Our starting design is a 125-residue nanobody set against a bacterial plasmid stabilization protein.

Target sequence, possibly a single domain: MHRLLLGPRAQRDLNRLRGKTWARVKEALAALAQTPRPSGCVKLATGAWRIRVGDIRVLYDVDDKARTIEVLRVKHRRESYRRL

Starting nanobody: EVQLVESGGGLVQPGGSLRLSCAASGFIFGLYSMSWVRQAPGKGLEWVATISSLRNPIYYVDSVKGRFTISRDNAKKSLYLQMNSLRAEDTAVYYCARDKYILVLEPPDLEFDHRGQGTLVTVSS

Here is the predicted structure of the unmutated complex.
Amino acid sequence: MHRLLLGPRAQRDLNRLRGKTWARVKEALAALAQTPRPSGCVKLATGAWRIRVGDIRVLYDVDDKARTIEVLRVKHRRESYRRL
Amino acid sequence: EVQLVESGGGLVQPGGSLRLSCAASGFIFGLYSMSWVRQAPGKGLEWVATISSLRNPIYYVDSVKGRFTISRDNAKKSLYLQMNSLRAEDTAVYYCARDKYILVLEPPDLEFDHRGQGTLVTVSS
Repeated sequence: MHRLLLGPRAQRDLNRLRGKTWARVKEALAALAQTPRPSGCVKLATGAWRIRVGDIRVLYDVDDKARTIEVLRVKHRRESYRRL
Repeated sequence: EVQLVESGGGLVQPGGSLRLSCAASGFIFGLYSMSWVRQAPGKGLEWVATISSLRNPIYYVDSVKGRFTISRDNAKKSLYLQMNSLRAEDTAVYYCARDKYILVLEPPDLEFDHRGQGTLVTVSS
């Protein structure tokens, strides 16, 4: 079981979400604590991981030794091409 | 900047009641478990109660069960402690504290990364 940390950029990203999208992302983040690399996750060239929640992409780091996950970004799919 | 500001402390007789409040800002309040901790004069910190962000599991130290009620209002970004049947041993500075981790599904390890300045509760005859 991993513990979740919220990075400062991800905090700002999450503040933009509302309603069903917010709820779905919240559920997906909670599920990462049990399963850090769920079906459909992608390892990025930076070593970070990405999952999709509808049109939202969640970028995160996993530290298996510390059993922590740091949520890095929570971006709409079109925003993700601008930077990682 | 994370800020936690406690209020509602004061002087009360044994058997009395007080309601403490904590105003939170600078973070997404609804993602974090929140706790009350207290420090009696000349003593170390004692954990009092925790309310989770998820499904709102609530935990209390045994000495306050049945007398204290922790609650939160995520829309107002506020944490509360209703204290009834107060005793002299409840005299302490009470602090609002934030868990380090988000979306905790299990009882927290009580790892706090922020706390407020505290509010003094004195229970005396």

Every structure and binding effect here is computed, not measured. Residues are numbered sequentially along each chain, not by an antibody scheme.

Two nanobody loops meet the target. In CDR1, Ile28 rests on the target's helical residues Gln11, Leu14 and Asn15, and Leu31 on its Trp22 and Lys26. In CDR3, Lys100, Tyr101 and Ile102 follow the target's strand from Arg3 to Leu6, Leu103 reaches between strand and helix, and Asp109 forms a salt bridge with target Arg3. Each round modifies the best design so far, the parent sequence.

We begin with Gly30Glu and Pro57Thr. The glycine grazes target Lys26, while the proline, in CDR2, makes no lasting contact. Does this variant gain or lose affinity? It gains predicted affinity and becomes the parent sequence. Glu30 lies against target Trp22 and forms a salt bridge with Lys26. Thr57 stays off the target, so the glutamate is the likelier cause, though neither substitution is tested alone.

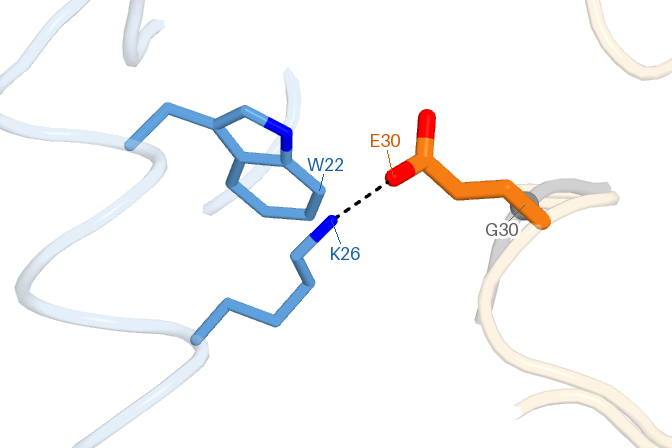
Gly30Glu beside target Trp22 and Lys26, with the old residue gray, the new one orange and the target's residues blue. In every panel, a dashed line is a polar contact in that particular model; the text follows the consensus of the predictions, so the two can differ.

Ile28 now touches target Gln11, Leu14, Asn15 and Trp22. True or false: Ile28Tyr would outperform the parent sequence? False, it is predicted to underperform badly. Tyrosine adds hydrogen bonds with target Asn15 and Leu17 but leaves Gln11, and the nanobody's Lys100 slips off target Leu5. The site probably suits a compact hydrophobic side chain better than a long ring.

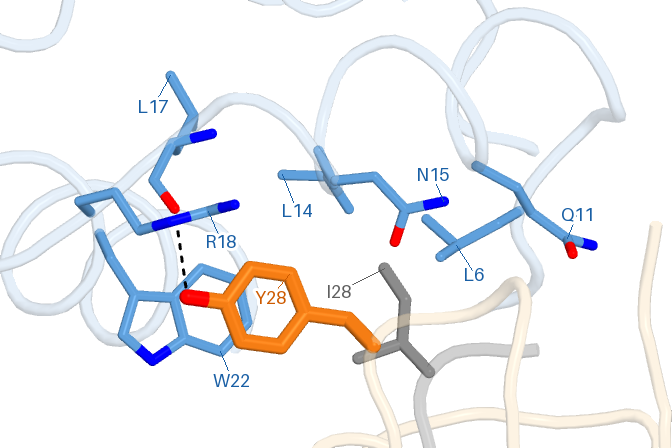
Ile28Tyr among target Gln11, Leu14, Asn15, Leu17 and Trp22.

Phe27 brushes target Gln11, while Glu30 and Asp109 pair with target Lys26 and Arg3. Will the target be bound less tightly after Phe27Leu, Glu30Lys and Asp109Glu? Yes, far less tightly, by prediction. The nanobody shifts, Leu27 loses touch, and Glu109 hardly reaches Arg3. Lys30 gives up the salt bridge and approaches target Arg18, so repulsion between positive charges may contribute.

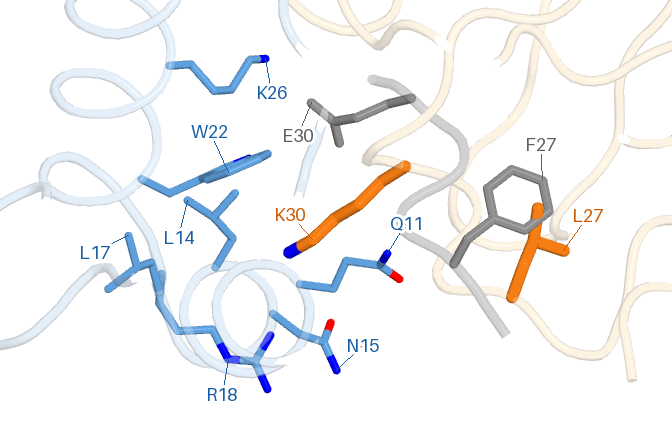
Glu30Lys and Phe27Leu with target Gln11, Arg18, Trp22 and Lys26.

Lys100 leans on target Leu5. What does Lys100Arg do to the interaction? Nothing notable; the modelled interaction holds, and the parent sequence stays. Arginine meets the same leucine, plausibly because both side chains offer a hydrocarbon stem.

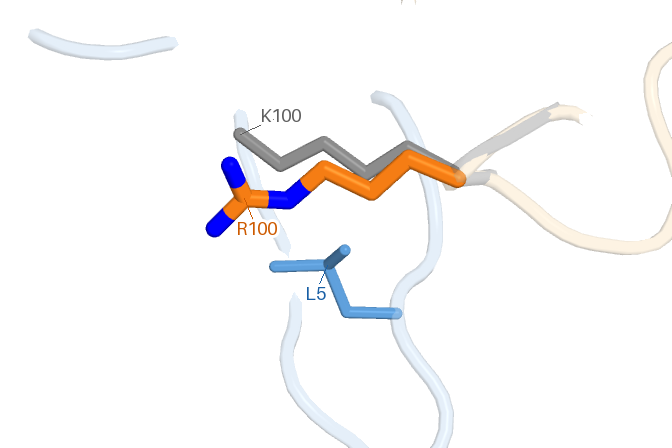
Lys100Arg beside target Leu5.

Ile102 touches target Leu4 and Leu6 and shares a backbone hydrogen bond with Leu4. Tighter or looser binding after Ile102Leu? Much looser, the prediction says. Yet leucine keeps all of this and adds target Leu5, so the contacts do not explain the loss. Perhaps isoleucine, branched close to the backbone, better supports an extended strand.

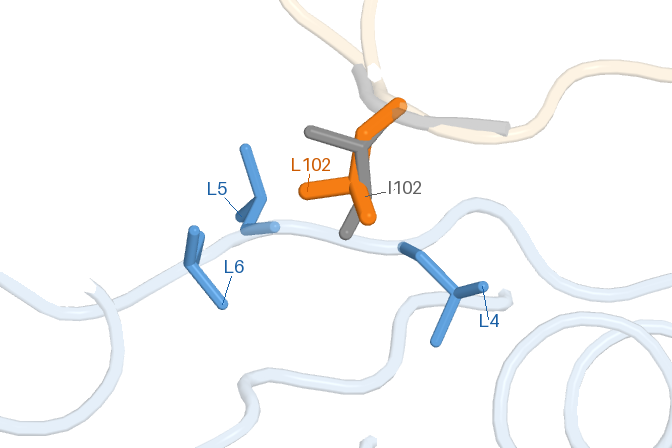
Ile102Leu against target Leu4, Leu5 and Leu6.

Lys100 meets target Leu5, and Tyr101 covers target Arg3, Leu4 and Leu5. Do Lys100Asp and Tyr101Asp together gain or lose affinity? They lose a great deal of predicted affinity. The nanobody can no longer be placed reliably, so its new contacts are unknown. Two short, charged side chains are presumably poor cover for a leucine-rich strand.

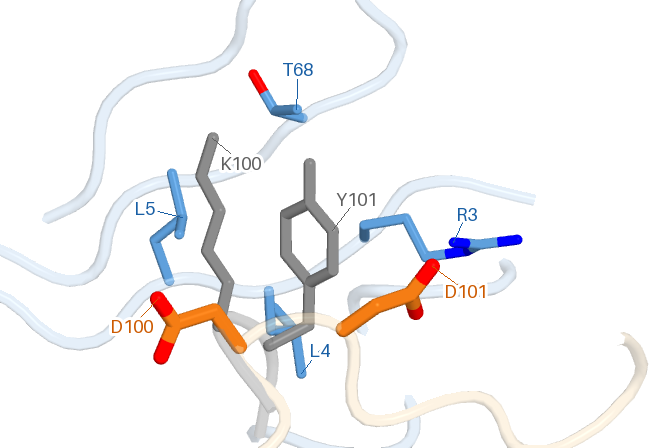
Tyr101Asp and Lys100Asp, overlaid on the earlier pose, with target Arg3, Leu4, Leu5 and Thr68.

Leu31 touches target Trp22 and Lys26, Ile102 grips the strand, and Leu103 nestles among target Leu4, Lys26, Leu29 and Ala30. True or false: Leu31Ile, Ile102Asp and Leu103Lys together would beat the parent sequence? False, the variant is expected to fall far short. No trustworthy binding arrangement emerges. Burying charges among leucines is a likely cost, but we cannot separate the three substitutions.

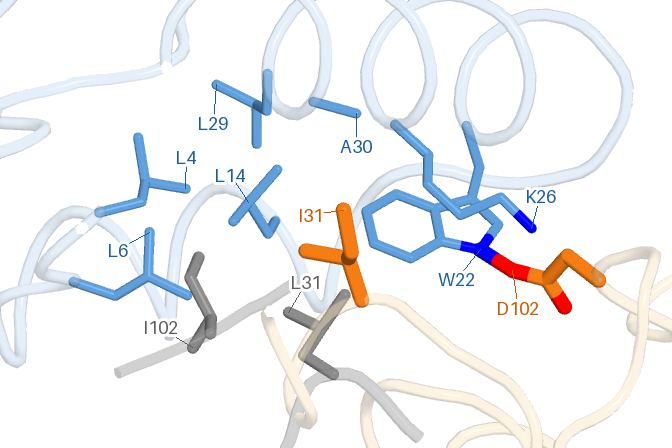
Leu31Ile and Ile102Asp with target Leu4, Leu6, Trp22 and Lys26.

Now take Glu30Asp, Lys100Arg and Asp109Gly, which replace the partners of target Trp22 and Lys26, of Leu5, and of Arg3. Will the target be bound less tightly? No, predicted binding is about equally tight, and the parent sequence stays. Arg100 still meets Leu5, but Asp30 and Gly109 make no stable contact. Losing both salt bridges without a penalty is unexplained by the contacts; the substitutions may offset one another.

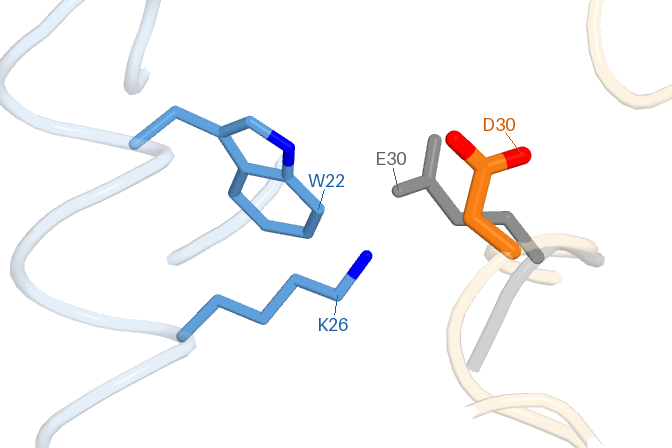
Glu30Asp near target Trp22 and Lys26.

Glu106, in CDR3, has no regular partner on the target. What does Glu106Gly do to the interaction? It tightens the computed interaction, and Gly106 joins the parent sequence. Glycine has no partner either, so contacts offer no explanation. It may let the loop turn more easily, or simply remove an unhelpful charge.

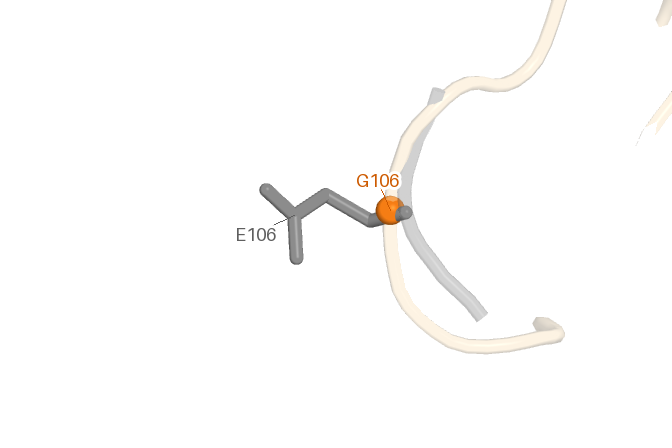
Glu106Gly, with no target residue near enough to draw.

Return to Leu103, seated among target Leu4, Lys26, Leu29 and Ala30. Tighter or looser after Leu103Trp? Far looser, as modelled. Tryptophan keeps the helix contacts but loses Leu4, and new contacts elsewhere, with target Gln11 and Thr68, do not compensate. Its broad ring probably fits this hollow poorly.

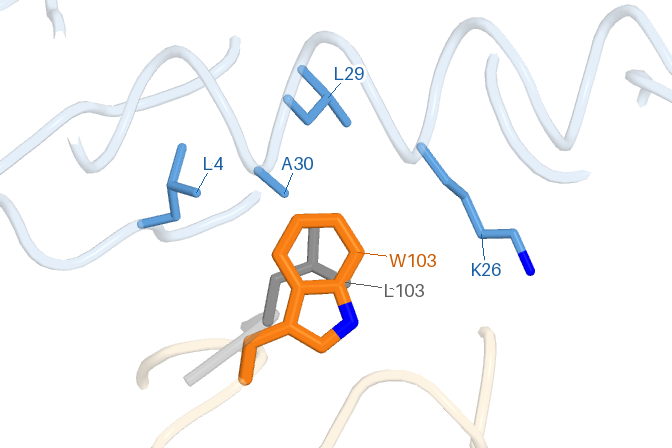
Leu103Trp among target Leu4, Lys26, Leu29 and Ala30.

Ile28 lies on target Gln11, Leu14, Asn15 and Trp22, while the nanobody's Tyr32 skims target Leu6 and Gln11. Is affinity gained or lost with Ile28Asn and Tyr32Gly? Predicted affinity drops sharply. Asn28 offers only a hydrogen bond to Asn15, and Gly32 has no lasting contact. The nanobody shifts, drawing its Leu103 off target Lys26 and Leu29. Lost hydrophobic bulk at either position could be responsible.

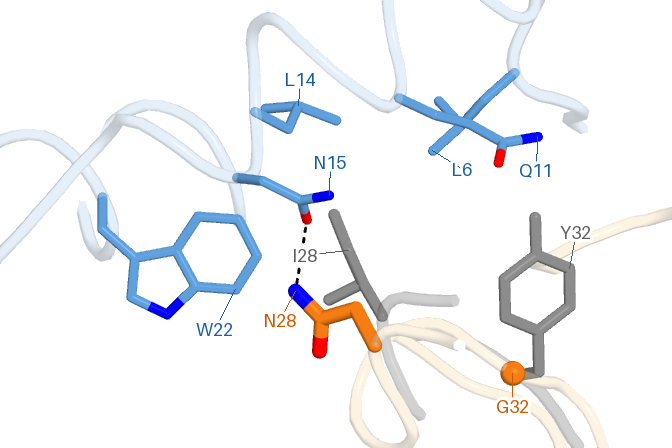
Ile28Asn and Tyr32Gly with target Leu6, Gln11, Leu14, Asn15 and Trp22.

Phe27 and Tyr32 both graze target Gln11, and the tyrosine also grazes target Leu6. True or false: Phe27Ser with Tyr32Trp would outperform the parent sequence? False, computed binding is much weaker. Ser27 hydrogen-bonds to target Asn15 and Trp32 settles onto Leu6 and Gln11, gains that cannot explain the result. The original rings may help shape CDR1.

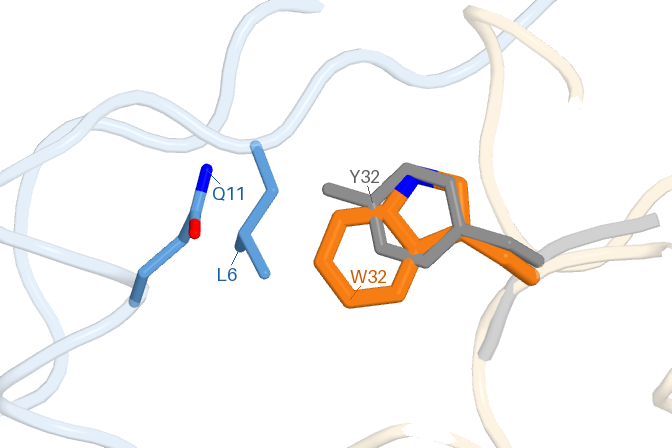
Tyr32Trp beside target Leu6 and Gln11.

In CDR3, Leu105 and Leu110 have no steady partners, while Asp109 pairs with target Arg3. Will the target be held less tightly after Leu105Asp, Asp109Thr and Leu110Gly? No, more tightly in the prediction, and all three enter the parent sequence. Thr109 rests against Arg3 without a salt bridge, and the other two remain uninvolved. The loop's shape may benefit, but no single substitution can take the credit.

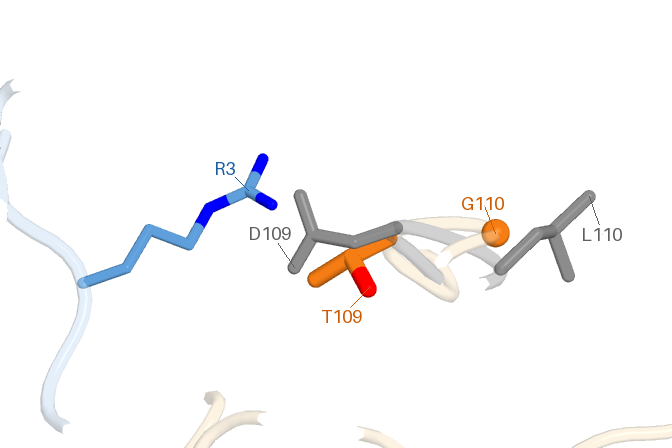
Asp109Thr and Leu110Gly with target Arg3.

Leu103 still sits among target Leu4, Lys26, Leu29 and Ala30. What does Leu103Asp do to the interaction? It greatly loosens the modelled interaction. Aspartate loses those contacts, though the neighbouring Val104 picks up target Ala30. Even with a lysine nearby, this site seems too oily for a short, charged side chain.

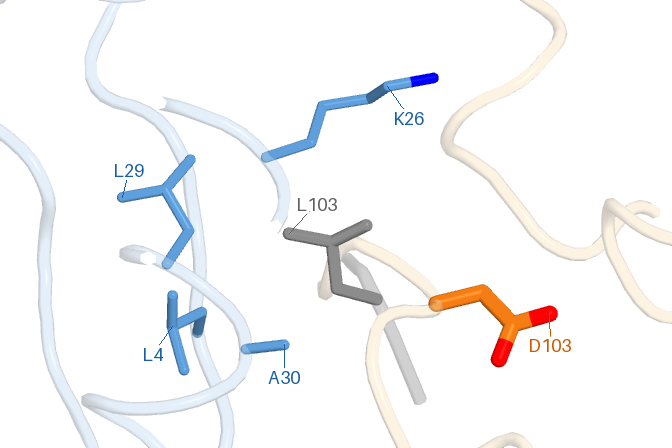
Leu103Asp with target Leu4, Lys26, Leu29 and Ala30.

Glu30 now hydrogen-bonds to target Trp22, besides lying against it and pairing with Lys26. Tighter or looser after Glu30Tyr? Looser, by prediction. Tyrosine keeps both interactions with Trp22 but cannot form the salt bridge, and the nanobody's Ile28 and Leu31 lose Trp22 and Lys26 respectively. Glutamate's combination of charge and reach probably helps seat CDR1.

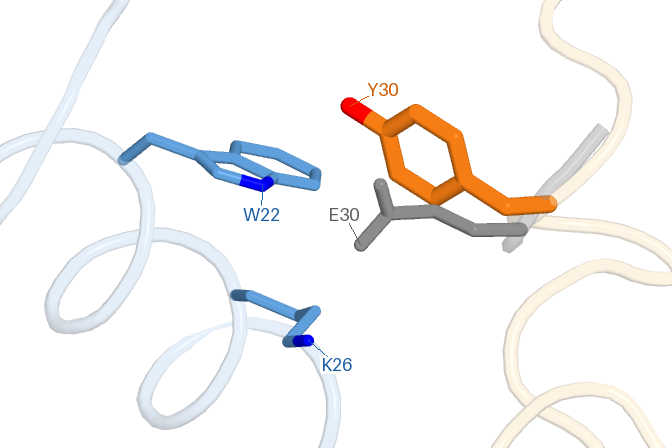
Glu30Tyr beside target Trp22 and Lys26.

Tyr101 covers the target's strand, Leu103 spans strand and helix, and Thr109 touches target Arg3. Do Tyr101Phe, Leu103Trp and Thr109Trp gain or lose affinity? They lose predicted affinity heavily. Phe101 adds target Thr68 and Trp103 retains leucine's partners, but Trp109 leaves Arg3, and CDR1 gives up contacts with target Gln11 and Trp22. Trp103 is a reasonable suspect, since it also fares badly alone.

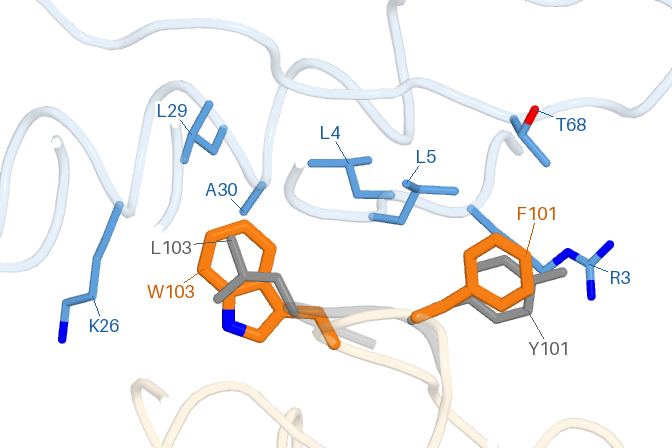
Leu103Trp and Tyr101Phe with target Arg3, Leu4, Leu5, Lys26, Leu29, Ala30 and Thr68.

The best design overall carries Gly30Glu, Pro57Thr, Leu105Asp, Glu106Gly, Asp109Thr and Leu110Gly. It is predicted to bind far better than the start, with a confidently modelled interface.

Final nanobody: EVQLVESGGGLVQPGGSLRLSCAASGFIFELYSMSWVRQAPGKGLEWVATISSLRNTIYYVDSVKGRFTISRDNAKKSLYLQMNSLRAEDTAVYYCARDKYILVDGPPTGEFDHRGQGTLVTVSS

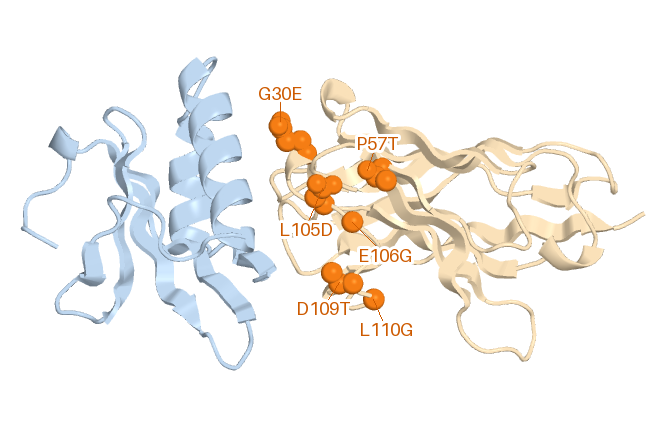
The final complex, with the target pale blue, the nanobody pale orange and side chains that differ from the start as orange spheres.

So what does this target want? The predictions favor closely fitted aliphatic side chains: the nanobody's Ile28 against the target's helical surface, Ile102 along its strand, and Leu103 between strand and helix. Leu31 and Tyr101 flank them, though neither is varied alone. Position 30 favors glutamate, which reaches target Trp22 and Lys26, while position 100 accepts lysine or arginine.

Position 109 needs no salt bridge, and the non-contacting stretch of CDR3 offers room for predicted gains, most clearly with glycine at 106. The predictions argue against large rings at 28 and 103, charge at 103, aspartates along the strand-facing segment, and replacing Phe27 and Tyr32 together. Even leucine for isoleucine at 102 is costly in the models, so an added contact is no promise of a better fit.